Design review of a nanobody against ribosomal protein uL30

The target was uL30, a protein of the large ribosomal subunit, from Acidimicrobiales. The binder was a nanobody, numbered here sequentially along its chain. All structures and binding outcomes in this review were computed, and none was measured.

Target sequence: MTPARSRSGASADAQAALRVTQVRSSASTKPKHRGTLRALGLRGVGRSRVLPDRPDVRGMIARVPHLVEVTEASAEELASEREKIEAVRATHRAAERRATTPGGTT

Starting nanobody: QVQLQESGGGLVQAGGSLRLSCAASGSISSIAFMGWYRQAPGKQREFVAISFTSVADYAGSVKGRFTISRDNAKNTVYLQMNSLEPEDTAVYYCNVQQGGTQYWGQGTQVTVSA

The site on the target spanned a helix carrying R58, G59, I61, A62 and R63, a loop with P65 and H66, and strand residues L18 and V68 to E72. From the binder's CDR1, I31 lay against target L18, V70, T71 and E72, and F33 against I61, P65 and V70. From CDR2, F52 covered target R58, I61, A62 and V70, T53 met R58, and V55 rested on R58, G59 and A62. Each step made a single change to the template, meaning the best design so far.

The binder change F52Q was predicted to be unfavorable for binding. The phenylalanine had covered target I61, A62 and V70 along with R58, whereas the glutamine variant could not be placed reliably. A polar amide was probably a poor cover for this largely nonpolar patch.

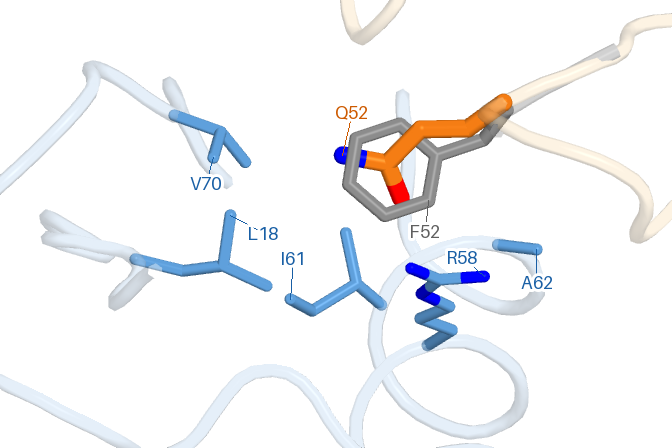
F52Q laid onto the template's pose near target R58, I61, A62 and V70, with the old side chain gray, the new one orange and target residues blue. The close-ups each come from a single predicted structure, whose polar contacts are dashed; the description keeps to bonds found in a majority of the models.

With F33L, predicted binding held steady. Leucine kept target I61 but gave up P65 and V70, and binder V55 lost G59 and A62. Binder Q97 gained a hydrogen bond to the backbone of target V68, which may have offset those losses. The template kept F33.

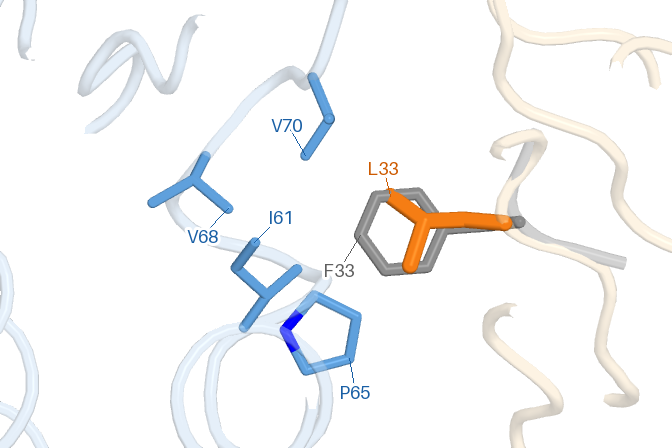
F33L with target I61, P65, V68 and V70.

With V55D in place, modelled binding was weaker than for the template. Valine had rested on the target helix at R58, G59 and A62, and aspartate left the pose uncertain. Any attraction to R58 apparently did not make up for the loss of a nonpolar side chain.

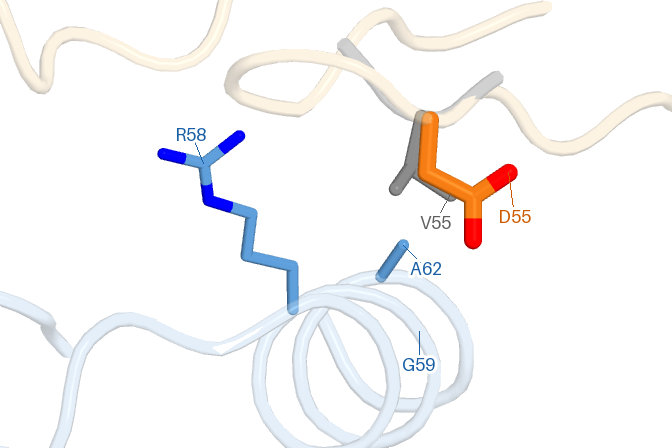
V55D laid onto the template's pose, with target R58, G59 and A62.

F52Y was expected to make the nanobody a looser partner. Tyrosine kept the ring and added only a hydroxyl, yet no dependable pose emerged. The patch around target I61 and V70 may have offered that hydroxyl neither room nor a hydrogen-bond partner.

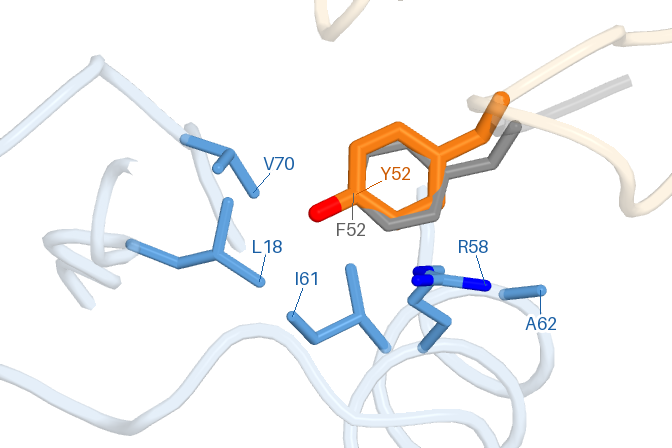
F52Y with target L18, R58, I61, A62 and V70.

Following F52E, computed affinity decreased relative to the template. Glutamate could in principle pair with target R58, but the model settled on no clear arrangement. Trading the ring for a charge beside I61, A62 and V70 was the likely cost.

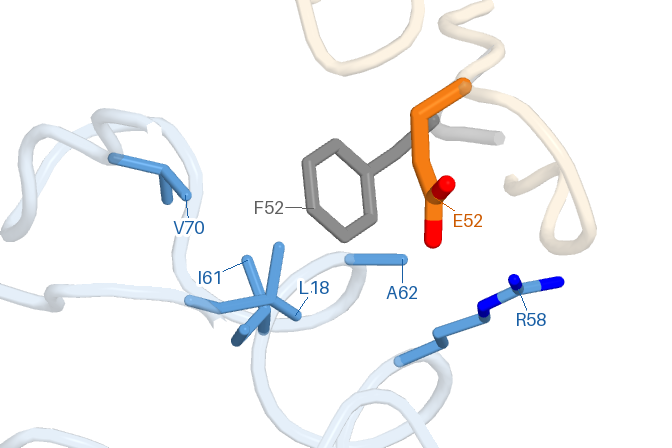
F52E laid onto the template's pose, with target L18, R58, I61, A62 and V70.

For G100D, in CDR3, the prediction was that affinity would probably fall. Glycine had only grazed target E69, and the variant's placement was unreliable. Aspartate may have been repelled by E69, or the loop may have needed glycine's flexibility.

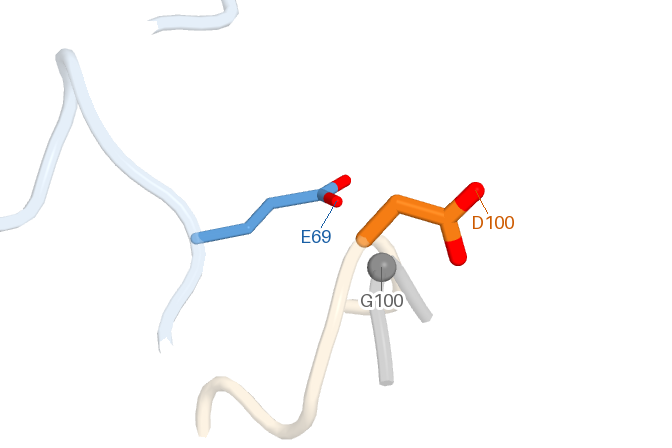
G100D with target E69.

Q97M, also in CDR3, was unfavorable for predicted binding. Glutamine had made only marginal contact with target P65, and methionine produced no trustworthy pose. So slight a contact did not explain the loss.

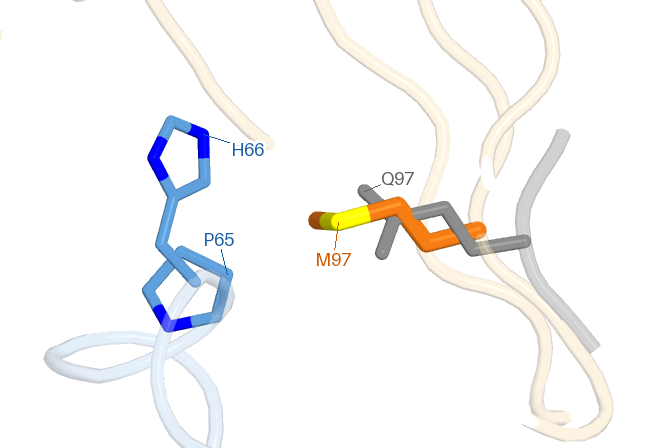
Q97M with target P65 and H66.

With V55K, modelled binding weakened. A long, positive side chain replaced the valine beside target R58, G59 and A62, and the docking became uncertain. Repulsion from R58 was possible, but since aspartate had also lost ground, a preference for compact nonpolar packing was the simpler reading.

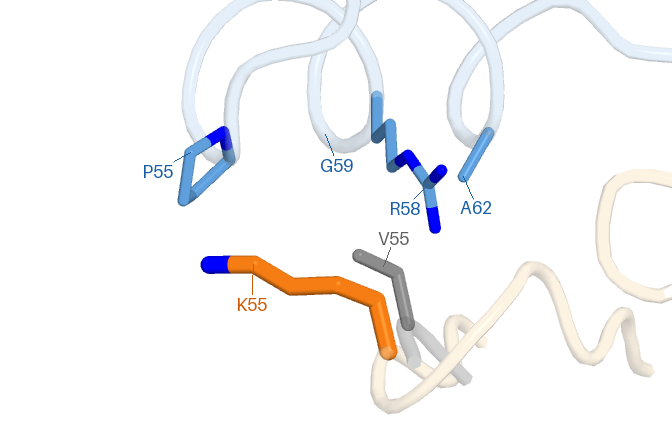
V55K with target P55, R58, G59 and A62.

With S29Y in CDR1, predicted binding was about the same as for the template. Serine had just brushed target E72 at the edge of the site. The tyrosine variant had no reliable pose, so the tie said little about what the ring did, and S29 stayed.

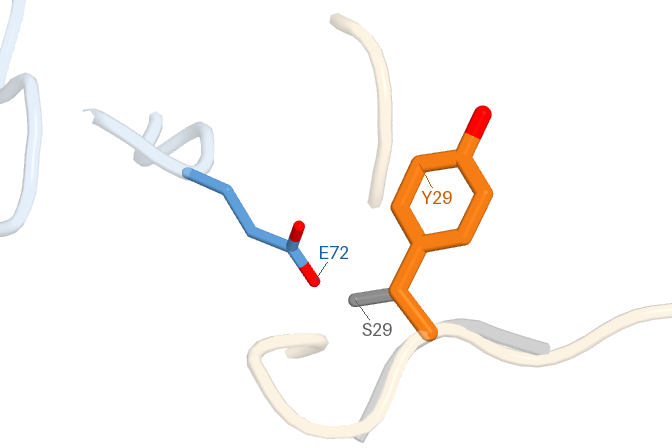
S29Y with target E72.

D57L, in CDR2, made the nanobody a looser partner in the model. Aspartate had lightly touched target A62 and R63, and the leucine variant could not be positioned with confidence. A negative charge near R63 may have helped, although no salt bridge was seen.

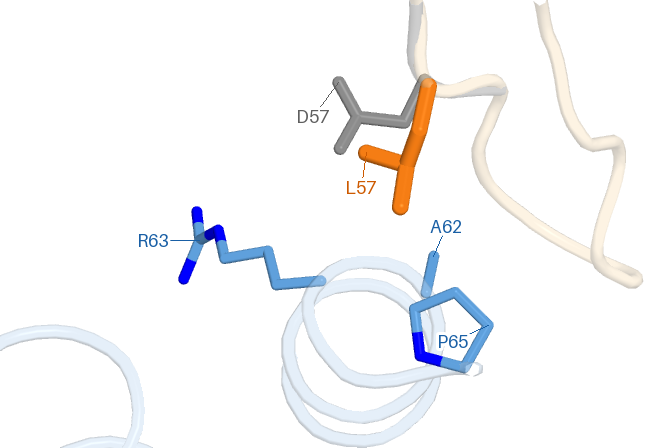
D57L laid onto the template's pose, with target A62, R63 and P65.

Predicted affinity decreased after F33N. The ring had spanned target I61, P65 and V70, while asparagine gave an ill-defined complex. Being small and polar, it probably lacked the nonpolar bulk that leucine had still supplied.

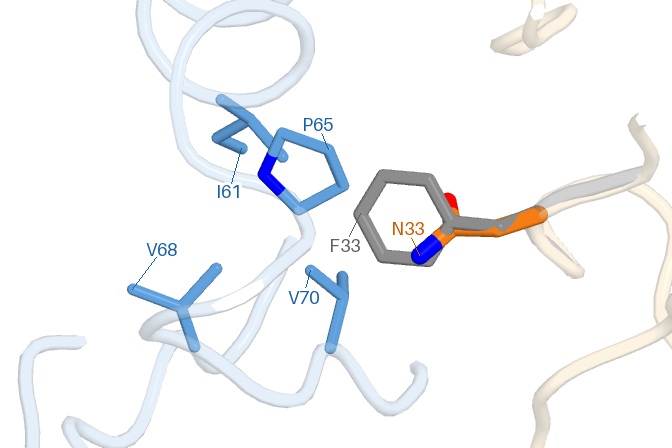
F33N laid onto the template's pose, with target I61, P65, V68 and V70.

F52V was expected to lower affinity. Valine kept the position nonpolar, but no convincing pose resulted. It was probably too short to stretch from target R58 to V70 as the ring had.

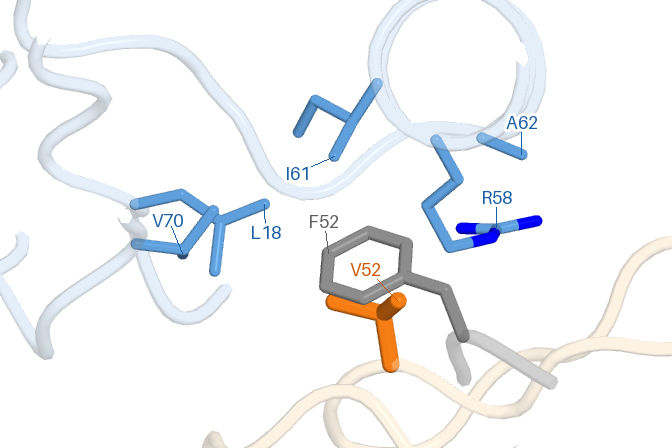
F52V with target L18, R58, I61, A62 and V70.

F33V was computed to be unfavorable for binding. The ring's packing on target I61, P65 and V70 gave way to an uncertain pose. Because leucine had been tolerated and valine had not, this position seemed to need reach as well as nonpolar character.

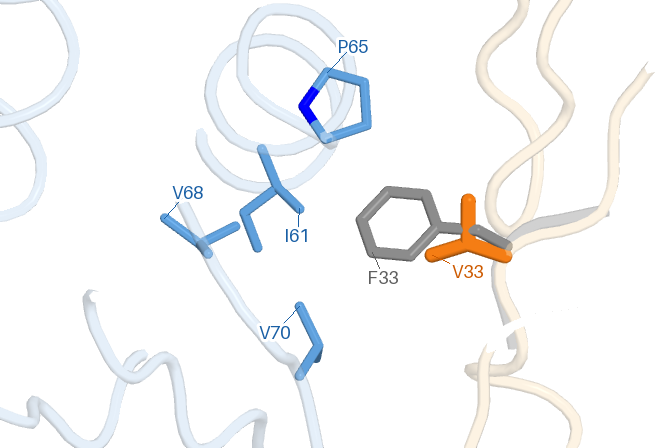
F33V laid onto the template's pose, with target I61, P65, V68 and V70.

With V55G, predicted binding weakened. Glycine left no side chain to rest on target R58, G59 and A62, and the placement was again doubtful. As no charge was added, this supported the idea that valine's own packing mattered, though a more flexible loop could also have contributed.

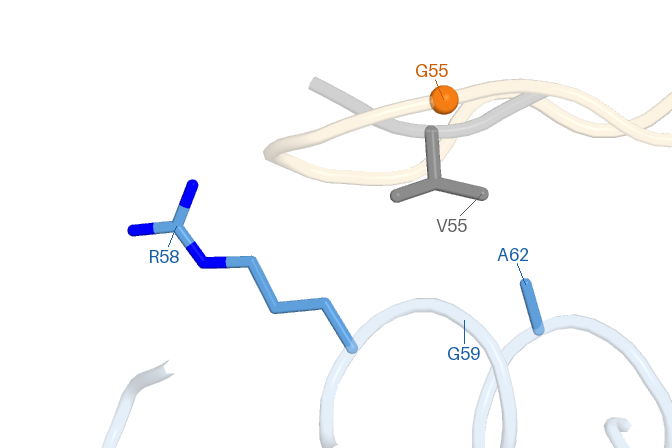
V55G laid onto the template's pose, with target R58, G59 and A62.

With F52L in place, modelled binding was weaker than for the template. Even this sizeable nonpolar residue gave no secure pose over target R58, I61, A62 and V70. Taken together, the changes at 52 suggested a need for a flat ring with no polar group.

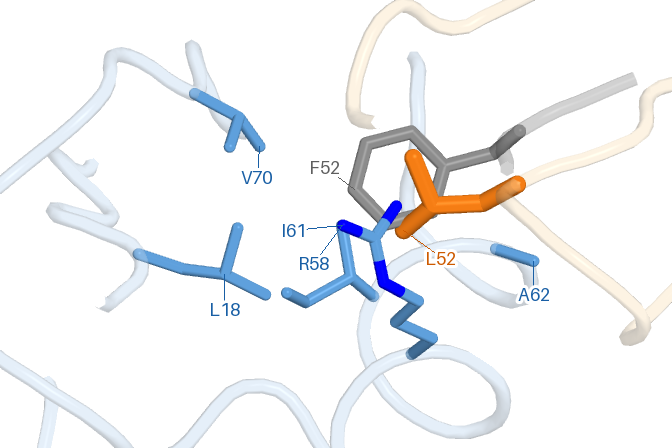
F52L with target L18, R58, I61, A62 and V70.

I50V, in CDR2, was predicted to make the nanobody a tighter partner. Isoleucine had only skimmed target A62, whereas valine packed against P65, and binder V55 lost its contact with G59. Removing one carbon may have let the binder settle closer to the P65 loop. This design became the template.

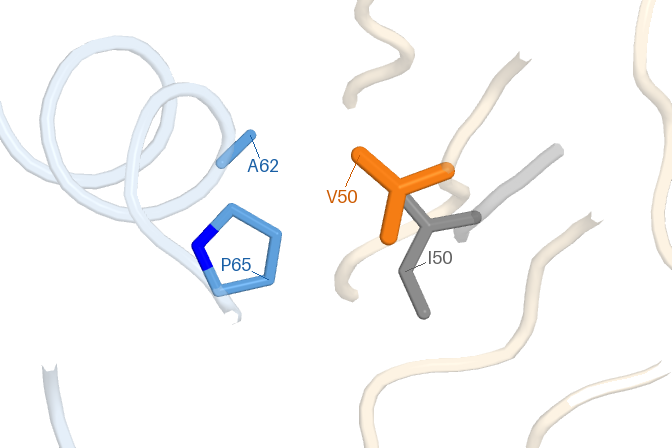
I50V with target A62 and P65.

Following I31L, computed affinity increased over the new template. There, isoleucine had lain on target V70, T71 and E72 but no longer reached L18. Leucine kept those contacts and regained L18, while binder T53 gained a hydrogen bond to target R58. Leucine branches farther from the backbone, which may have suited this strand surface. The change was carried forward alongside I50V.

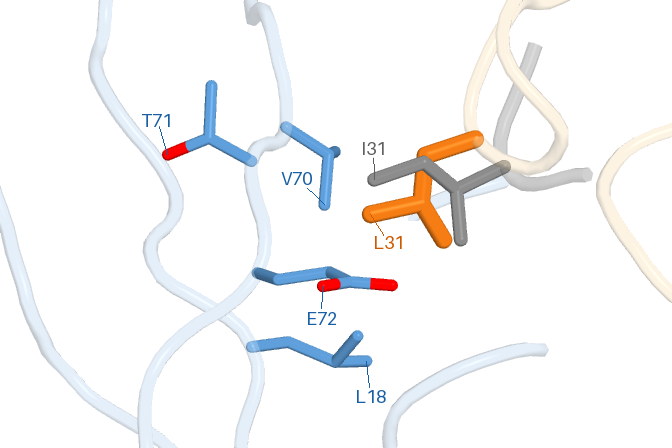
I31L with target L18, V70, T71 and E72.

With T53M, the prediction was that affinity would probably rise. Threonine had packed against target R58 and hydrogen-bonded to it. Methionine still packed there, bonded to R58 through its own backbone, and extended to target L18. Binder L31 gave up L18, and binder S54 lost a hydrogen bond to R58. The long, flexible side chain presumably repaid these losses by bridging helix and strand, and the change was kept.

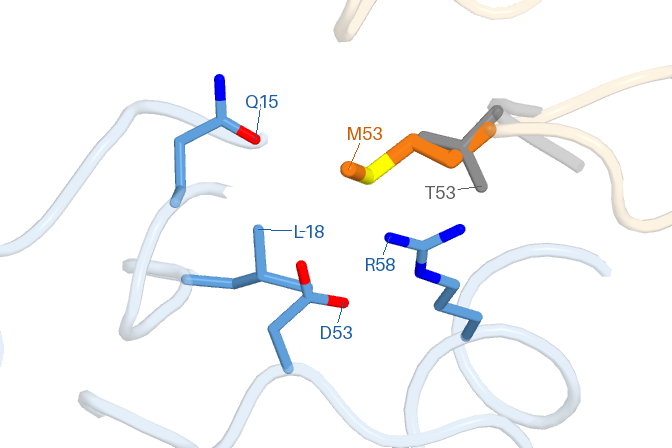
T53M with target Q15, L18, D53 and R58.

The best design overall combined I50V, I31L and T53M. Its predicted binding was far better than that of the start, although the modelled interface was only moderately confident.

Final nanobody: QVQLQESGGGLVQAGGSLRLSCAASGSISSLAFMGWYRQAPGKQREFVAVSFMSVADYAGSVKGRFTISRDNAKNTVYLQMNSLEPEDTAVYYCNVQQGGTQYWGQGTQVTVSA

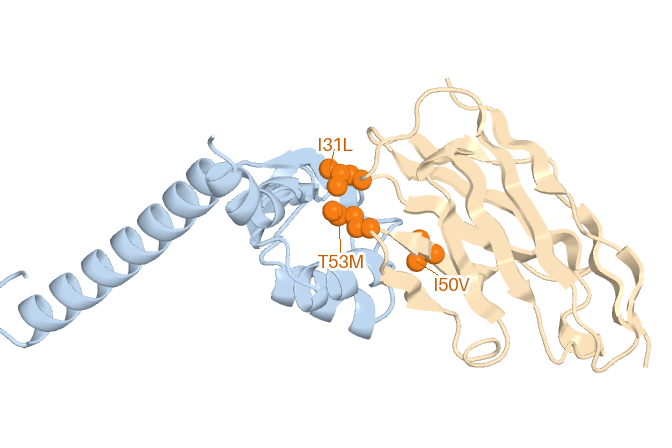
The whole final complex, with the target pale blue, the binder pale orange and the side chains that differ from the start as orange spheres.

The predictions favored a binder that covered the target's helix and neighboring strands with well-fitted nonpolar side chains. Binder F52, over target R58, I61, A62 and V70, accepted none of the replacements tried. Position 33, over I61, P65, V68 and V70, needed a large nonpolar residue, with phenylalanine retained and leucine tolerated. Around this core, the predictions preferred valine at 50 against A62 and P65, leucine at 31 along V70 to E72, methionine at 53 between L18 and R58, and valine at 55 beside R58. They argued against polar or shortened side chains at 52, small ones at 33, and charge or glycine at 55, even where a charge might have paired with R58. On the thinner evidence of one change each, they also favored leaving binder D57, Q97 and G100 alone.